# Side-chain chemistry of a minibinder against a hexapeptide transferase family protein

A surface that mixes exposed backbone, nonpolar side chains and charges poses a chemical problem: a binder must displace water from it while compensating the polar groups it buries. The site examined here, formed largely by loops of a putative hexapeptide transferase family protein from Flavobacteriaceae, was of this kind. Nothing was measured in a laboratory; the structures were predicted and every effect was judged computationally.

Target sequence: MKKDIYLIGVGNYTEVIIELAQDCGFNIKGLYHYNHERLGEKVLGYPIIGCTEDLYQKDITGKNFAVTMGNNKMRHEIASKLRNLGAHTPNLIHPRAFISPSATLGQGCFIHLNAKISTNCTLGNDCVIDFNSLVAHHATLADACYMSSLAMVGSYCNIGERVLLGMNSLIIPLNLSIGNDCIVGAKSNVTKSFPEKCVLVGNPARKIKETE

Starting minibinder, 76 residues: SDEFLEEFEAWVKSFTPAEIKAVAEKLGNRLKEVMSDPEGDNEVVDMIVQMLGIIVDVDPDLEPQVQKVFDEVFNQ

Here is the predicted structure of the unmutated complex.
Amino acid sequence: MKKDIYLIGVGNYTEVIIELAQDCGFNIKGLYHYNHERLGEKVLGYPIIGCTEDLYQKDITGKNFAVTMGNNKMRHEIASKLRNLGAHTPNLIHPRAFISPSATLGQGCFIHLNAKISTNCTLGNDCVIDFNSLVAHHATLADACYMSSLAMVGSYCNIGERVLLGMNSLIIPLNLSIGNDCIVGAKSNVTKSFPEKCVLVGNPARKIKETE
Amino acid sequence: SDEFLEEFEAWVKSFTPAEIKAVAEKLGNRLKEVMSDPEGDNEVVDMIVQMLGIIVDVDPDLEPQVQKVFDEVFNQ
Repeated sequence: MKKDIYLIGVGNYTEVIIELAQDCGFNIKGLYHYNHERLGEKVLGYPIIGCTEDLYQKDITGKNFAVTMGNNKMRHEIASKLRNLGAHTPNLIHPRAFISPSATLGQGCFIHLNAKISTNCTLGNDCVIDFNSLVAHHATLADACYMSSLAMVGSYCNIGERVLLGMNSLIIPLNLSIGNDCIVGAKSNVTKSFPEKCVLVGNPARKIKETE
Repeated sequence: SDEFLEEFEAWVKSFTPAEIKAVAEKLGNRLKEVMSDPEGDNEVVDMIVQMLGIIVDVDPDLEPQVQKVFDEVFNQ
């Protein structure tokens, strides 16, 4: 039996999540946009049926939503609001992803095709683990992280909230801690721990710093 | 593609300091725009961050300007 789901968002990443939701066997009922400008338009054949702000005024208890914002903070805030109002944000796990039986996931996560979540990993709410990405054994990701395609978090590493790991980036398995709101640029190789709000680029990755 | 970043670095190395500053300003403005957009694309964020990294490597005097952009986006 198919479950119904609504999507928040109408952009290019929403199209990716439409396909993921279909692969998970959901029946997509419609999309919500952050304003009224595109009402009635369609994305991959699915209609935009309302504005996100209108949802906060409705009884949405028991309804399923997928929040498709790429922005980590916005995705987490919207998903949290929906859950607080009694809605559900189920994990969308591609049938060909691997999730270890010992891994723990929160709610609202997207786990894409060929993503792998290894032994004793912990993921918070609203994380995105994109195509071919790996969370190696005993790693932790806090809420609202986004691992772009081919990104890898090494074993025993601890990733803070709202971290963006760029395409094909690597956190070396040296028990590293990456603070909240860090951005790791595509193809960067992180070889040490960093505090919050760092932009990390290169191999080895360096924080873009103030001039001394 | 990966070749794009290599070509971008070569182009930036051929620029005058004023041209590099202008490119950094355009990229910084674009980064703010993408990161404040609910429909913003994280792949665009990735690429701009790498390009700004290249710019700072070529012209370190621009590091404070680039850091100011990052501070602004982190405080959104």

Each variant was made from, and compared with, the best design up to that point, termed the reference.

## Asp37→Phe

Binder loop residue Asp37 only grazed target Met74. Carrying Phe here, the modelled complex appeared about as stable as the reference. Phe37 hydrogen-bonded to target Asn71 through its backbone, suggesting that the ring added little.

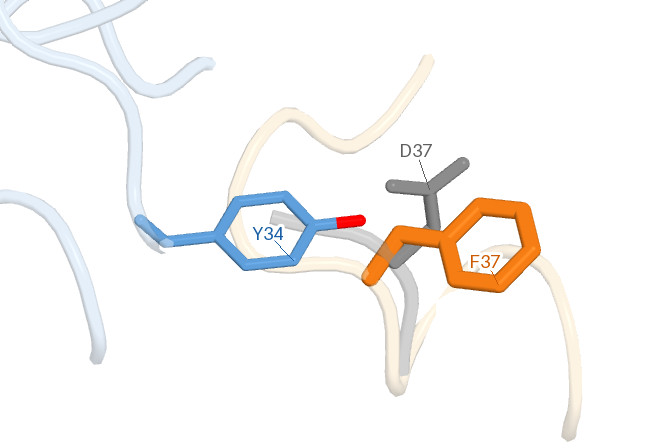
Asp37→Phe with target Tyr34, showing the old side chain in gray, the new in orange and the target in blue. Here and below, any dashes link polar atoms that lie close in one sampled model; the description keeps to bonds found in a majority of the models.

## Glu39→Ile + Pro64→Ile + Phe70→Trp + Phe74→Tyr

Binder Glu39 hydrogen-bonded to the backbone of target Val10 and Gly11, and Pro64 brushed target Thr211. Phe70 lay against target Val199 and Ile208, and Phe74 against target Ile183, Lys197 and Val199. Predicted binding was weakened relative to the reference. No reliable pose emerged; lost hydrogen bonding or crowding by larger rings was plausible, but no substitution was isolated.

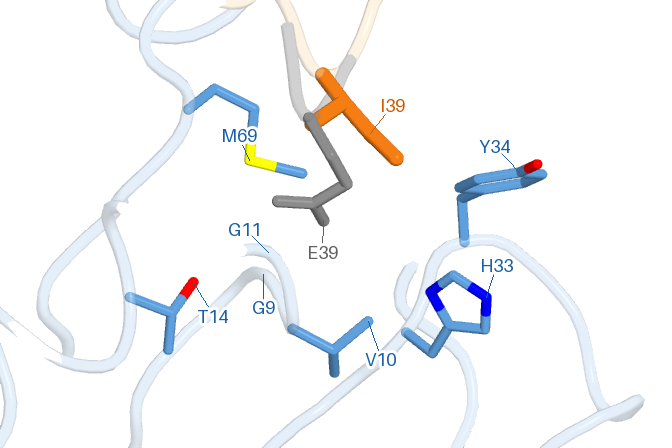
Glu39→Ile with target Gly9, Val10, Gly11 and Tyr34.

## Asp46→Leu

In binder helix 3, Asp46 touched target Gly166 and Ala186 and hydrogen-bonded to the target backbone at Met167. The computed effect of Leu, judged against the reference, was neutral. Leu46 rested on target Leu164 and Gly166, so nonpolar contact may have offset the lost bond.

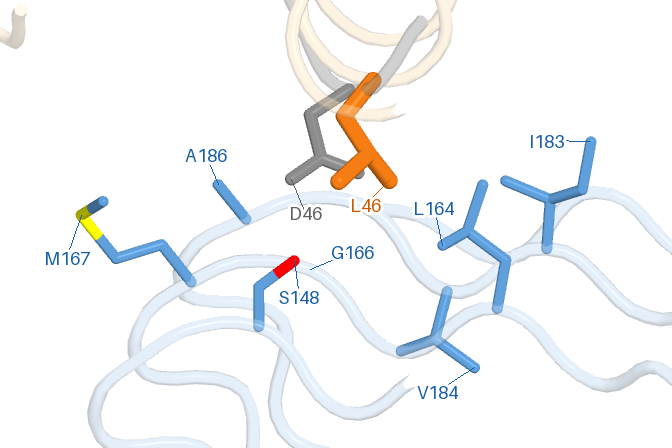
Asp46→Leu with target Leu164, Gly166, Met167 and Ala186.

## Pro38→Met + Gly40→Ser + Gln50→Trp + Val56→Glu

In the binder loop, Pro38 contacted target Tyr34 and Met74, while Gly40 skimmed target Gly70. In helix 3, Gln50 hydrogen-bonded to target Ala186 and Ser188, and Val56 just reached target Ile208. With these substitutions, the complex was predicted to be less stable than the reference. The binder could not be placed confidently, leaving the cause unresolved.

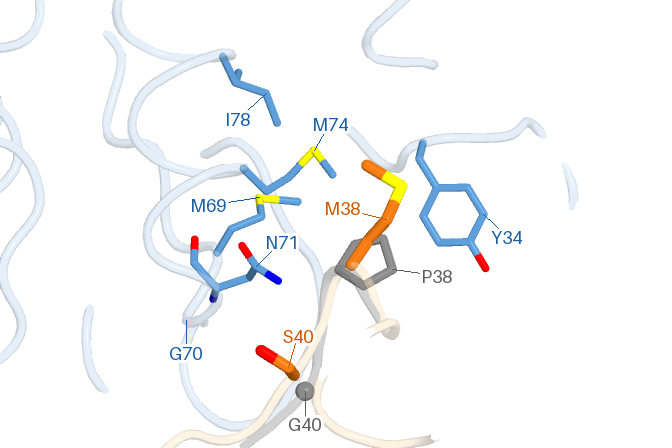
Pro38→Met + Gly40→Ser with target Tyr34, Gly70 and Met74.

## Glu43→Ser

Glu43, in binder helix 3, leaned on target Met167. With Ser, predicted binding was essentially unchanged from the reference. Ser43 made no persistent target contact, implying that the Met167 contact was dispensable.

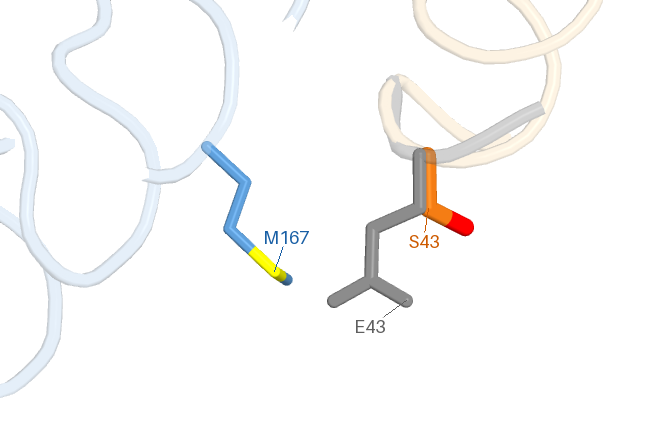
Glu43→Ser with target Met167.

## Asp2→Gln

Asp2, in binder helix 1, formed a salt bridge with target Lys187. Against the reference, the modelled effect of Gln was neutral. Gln2 hydrogen-bonded to the same lysine, so an uncharged polar partner apparently sufficed.

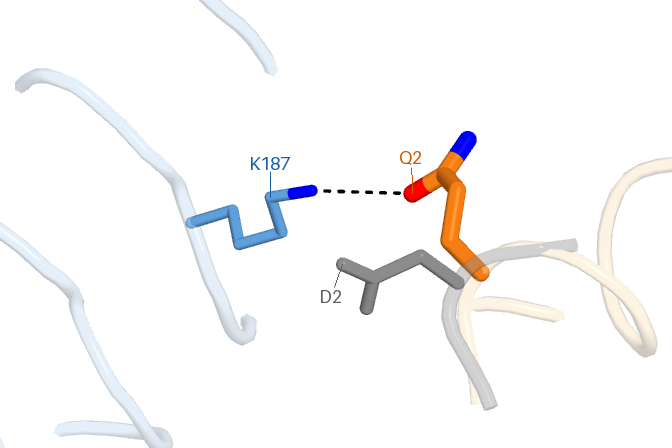
Asp2→Gln with target Lys187.

## Val49→Ala

Val49, in binder helix 3, sat against target Val199. Carrying Ala, the computed complex appeared less stable than the reference. No dependable pose was obtained, but removing valine's methyl groups probably left a gap in the hydrophobic packing.

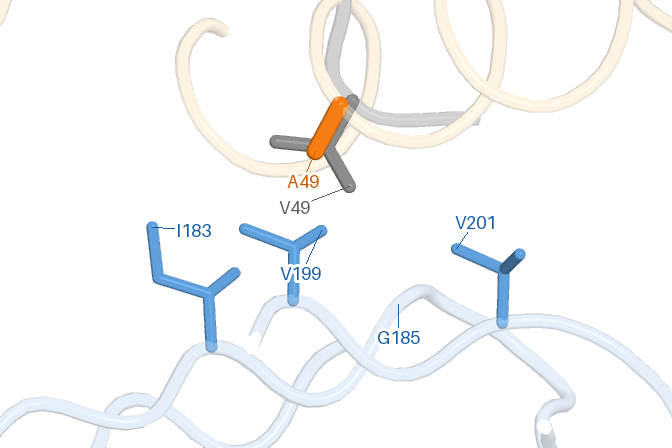
Val49→Ala with target Ile183, Val199 and Val201.

## Phe74→Trp

Phe74, in binder helix 4, covered target Ile183, Lys197 and Val199. With Trp, the binding prediction was about level with the reference. Trp74 hydrogen-bonded to the target backbone at Asp181 and contacted target Lys197, Cys198 and Val199, perhaps balancing the loss of packing on Ile183.

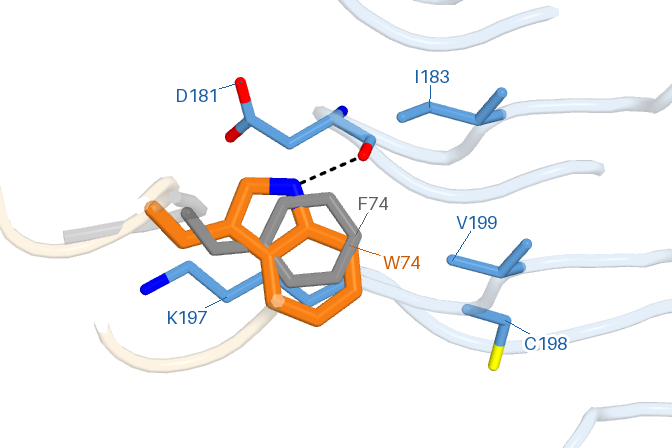
Phe74→Trp with target Asp181, Ile183, Lys197 and Val199.

## Asp2→Glu

Binder Asp2 both touched target Lys187 and paired with its charge. The predicted effect of the longer Glu, judged against the reference, was neutral. The salt bridge persisted; together with the Gln result, this suggested that the flexible lysine accepted varied polar partners.

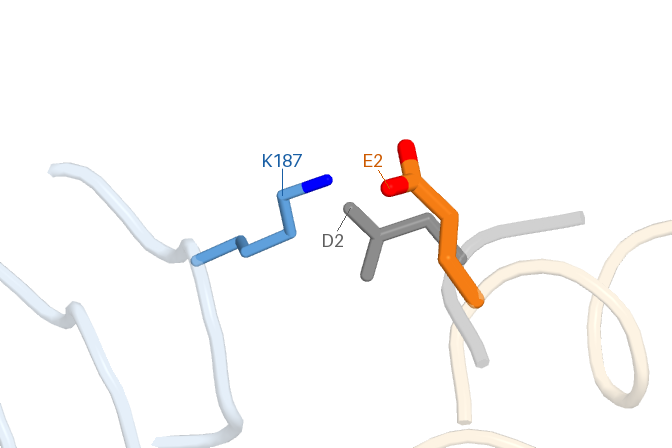
Asp2→Glu with target Lys187.

## Gln50→Thr

Gln50, in binder helix 3, lay across target Gly185, Ala186 and Val201, hydrogen-bonding to the target's Ala186 backbone and Ser188. Carrying Thr, the modelled complex appeared far more stable than the reference, and this variant became the new reference.

Thr50 kept the packing and hydrogen bond at Ala186. Binder Asp46 also bonded to that backbone, and Glu63 gained a salt bridge with target Arg206. A shorter polar side chain may have seated the helix better. The Asp46 bond alone was an unlikely explanation, having also appeared in neutral variants.

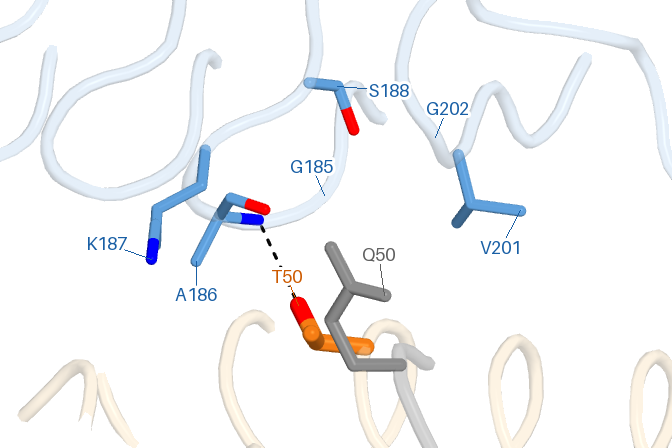
Gln50→Thr with target Gly185, Ala186, Ser188 and Val201.

## Asp46→Ser

Binder Asp46 now hydrogen-bonded to the target backbone at Met167 and Ala186. With Ser, predicted binding was about the same as for the reference, which was retained. Ser46 touched target Gly185 and bonded backbone to backbone with target Ala186. As with Leu, the carboxylate seemed replaceable.

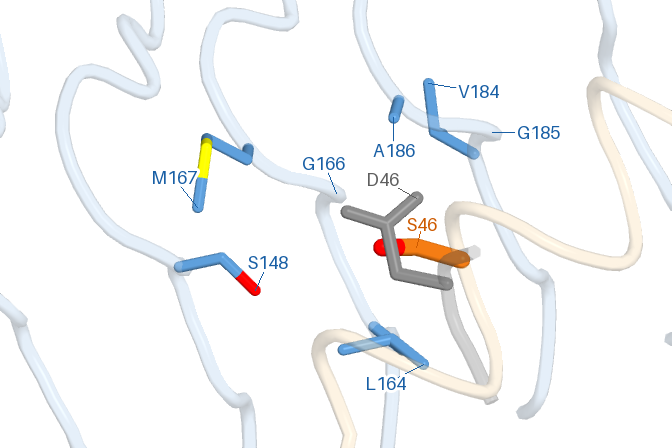
Asp46→Ser with target Met167, Gly185 and Ala186.

## Gln67→Gly

Gln67, in binder helix 4, rested against target Lys209 and Glu210. The computed effect of Gly, judged against the reference, was a large improvement, and the substitution was carried forward.

Gly67 itself made only glancing contact, but binder Val56 and Val66 now met target Ile208, and Lys68 met target Glu210. Glycine usually costs helix stability, yet here removing the side chain plausibly let the target's C-terminal segment settle against neighbouring binder residues.

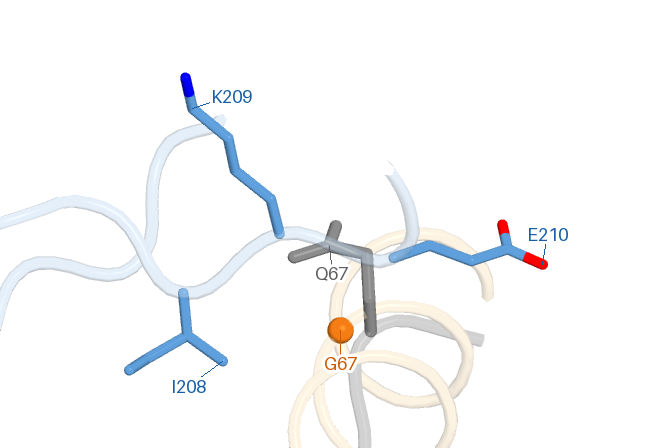
Gln67→Gly with target Ile208, Lys209 and Glu210.

## Phe74→Leu

Binder Phe74 now contacted target Asp181, Ile183, Lys197, Cys198 and Val199. Carrying Leu, the predicted complex appeared about as stable as the reference, which stayed in place. Leu74 kept all but the Asp181 contact, and binder Asn75 gained a hydrogen bond to target Lys197. This patch apparently did not require an aromatic ring.

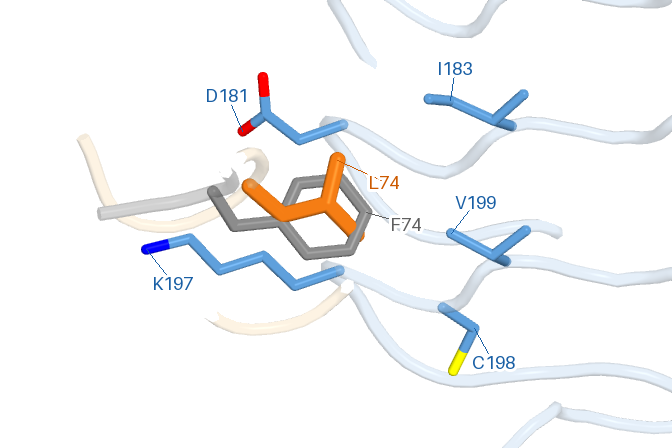
Phe74→Leu with target Ile183, Lys197, Cys198 and Val199.

## Phe15→Leu + Glu43→Arg + Asp71→Gln + Phe74→Leu

Binder loop residue Phe15 had no lasting target contact, while Phe74 occupied the patch around target Val199. Glu43 lay near target Asp130 and Asp71, in helix 4, near target Glu210, both pairings of like charge. Predicted binding was improved relative to the reference, and all four substitutions were carried forward.

Gln71 hydrogen-bonded to the backbone of target Lys197 and lay against target Glu210. Arg43 only brushed the target, Leu15 remained out of steady contact, and Leu74 packed as in the preceding variant. Relief of charge repulsion was a plausible cause. Leu74 alone had been neutral, but the other contributions could not be separated.

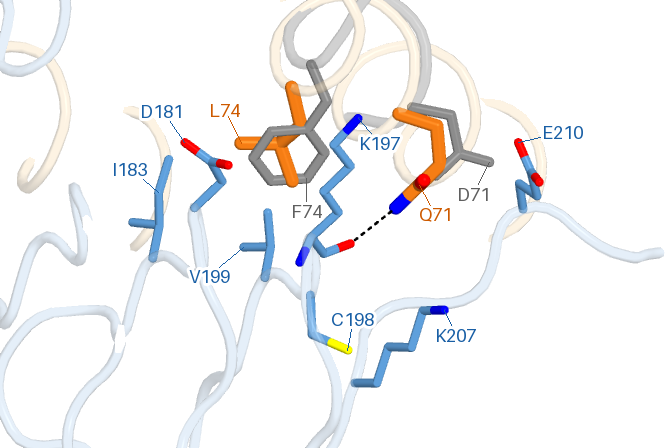
Phe74→Leu + Asp71→Gln with target Ile183, Lys197, Val199 and Glu210.

## Asn42→Gly + Phe70→Val + Leu74→Asp + Asn75→Ala

Asn42, in binder helix 3, hydrogen-bonded to the target's Gly70 backbone and Asn72 and touched target Tyr146 and Leu164. Binder Phe70 and Leu74 shared target Val199, and Asn75 bonded to target Lys197. The modelled effect, judged against the reference, was a large reduction in binding, and the variant was set aside.

No trustworthy pose resulted. Lost hydrogen bonds, reduced hydrophobic bulk and a carboxylate facing a largely nonpolar patch could each have contributed.

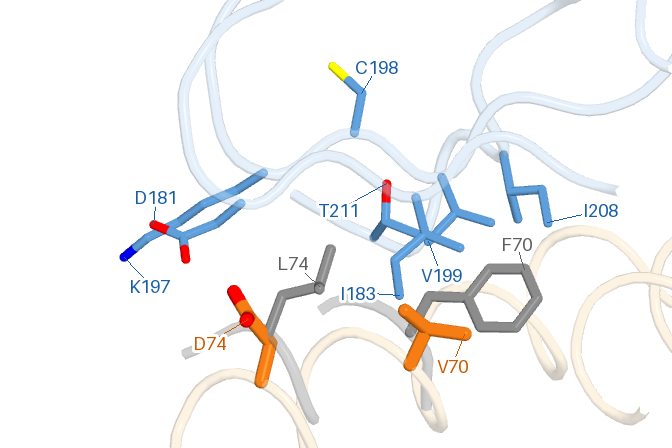
Leu74→Asp + Phe70→Val with target Ile183, Val199 and Ile208.

## Gly67→Asn

Binder Gly67 lay in light contact with target Ile208, Lys209 and Glu210. Carrying Asn, the computed complex appeared less stable than the reference, so Gly was kept. Asn67 pressed against target Ile208 and Lys209, but binder Val56 and Glu63 lost contact with Ile208, and Val49 with target Val199. Like Gln, Asn seemed to make its own contacts at the expense of wider packing.

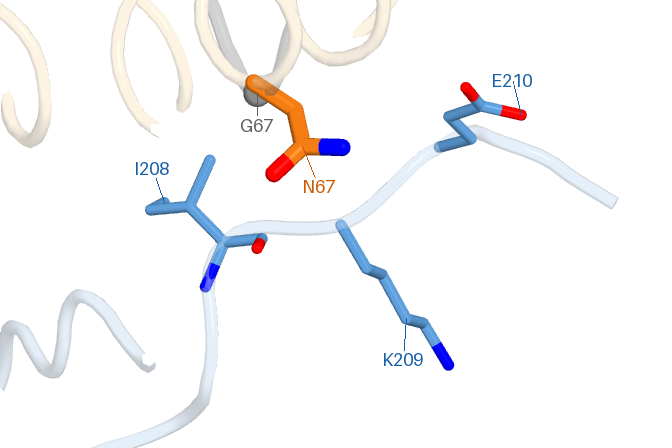
Gly67→Asn with target Ile208, Lys209 and Glu210.

## Met35→Ser + Asp41→Asn + Asn42→Asp + Val45→Phe

Met35, in binder helix 2, contacted target Asn71 and Ile183, and loop residue Asp41 grazed target Asn12. Asn42 hydrogen-bonded to target Gly70 and Asn72, and Val45, in helix 3, touched target Leu164. Predicted binding was greatly weakened relative to the reference, which was retained.

Ser35 kept a backbone hydrogen bond to target Asn71 but lost target Ile183, which Phe45 now reached. Asn41 made no steady contact, Asp42 lacked the amide's hydrogen bonds, and binder Val49 parted from target Val199. Loss of a hydrogen-bond donor or crowding by the ring may have been responsible, although neither was tested alone.

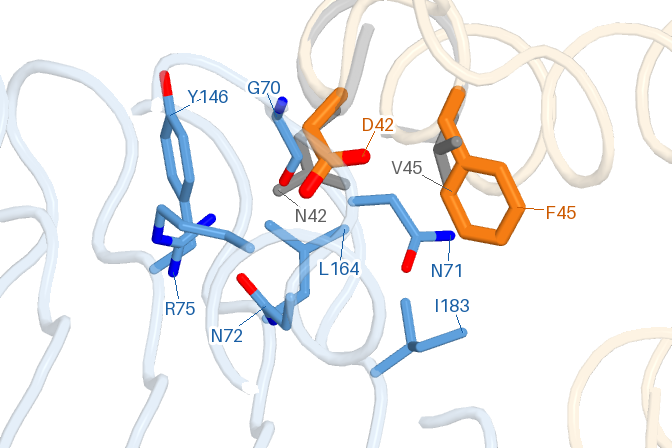
Asn42→Asp + Val45→Phe with target Gly70, Asn72, Leu164 and Ile183.

## The resulting design and the preferences of the site

The best design overall carried Phe15→Leu + Glu43→Arg + Gln50→Thr + Gln67→Gly + Asp71→Gln + Phe74→Leu. Its interface was confidently modelled, and its predicted binding was far better than that of the starting design.

Final sequence: SDEFLEEFEAWVKSLTPAEIKAVAEKLGNRLKEVMSDPEGDNRVVDMIVTMLGIIVDVDPDLEPQVGKVFQEVLNQ

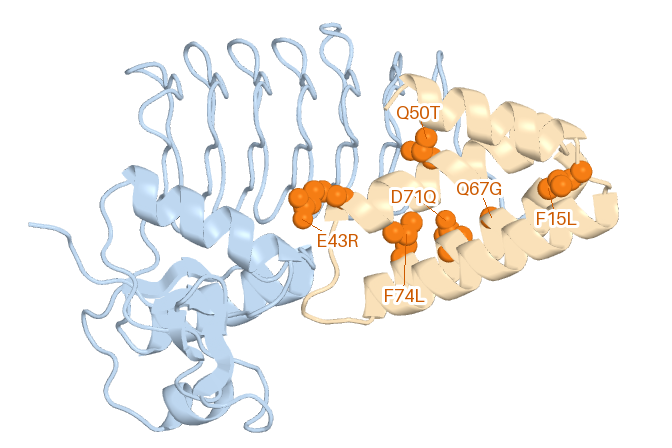
The final complex, with the target pale blue, the binder pale orange and side chains that differ from the start as orange spheres.

The predictions favored an interface carried by binder helices 3 and 4. Nonpolar side chains at binder positions 45, 49, 56, 66, 70 and 74 covered target Leu164, Ile183, Val199 and Ile208. Val was preferred to Ala at position 49, whereas Phe, Trp and Leu served similarly at 74. The clearest preferences were for small residues: Thr50 against the backbone of target Ala186, and Gly67 beside the target's C-terminal segment.

Around this core, the favored design used binder Glu39, Asn42 and Gln71 to hydrogen-bond to exposed target backbone, although these positions were only varied in combination. Binder Asp57 and Glu63 paired with target Arg206, while positions 2, 37, 43 and 46 tolerated the single substitutions tried. The predictions argued against trimming Val49 or placing an amide side chain at 67 and, less certainly, against stripping the polar anchors, putting an acid at 74, or leaving acids beside target Asp130 and Glu210.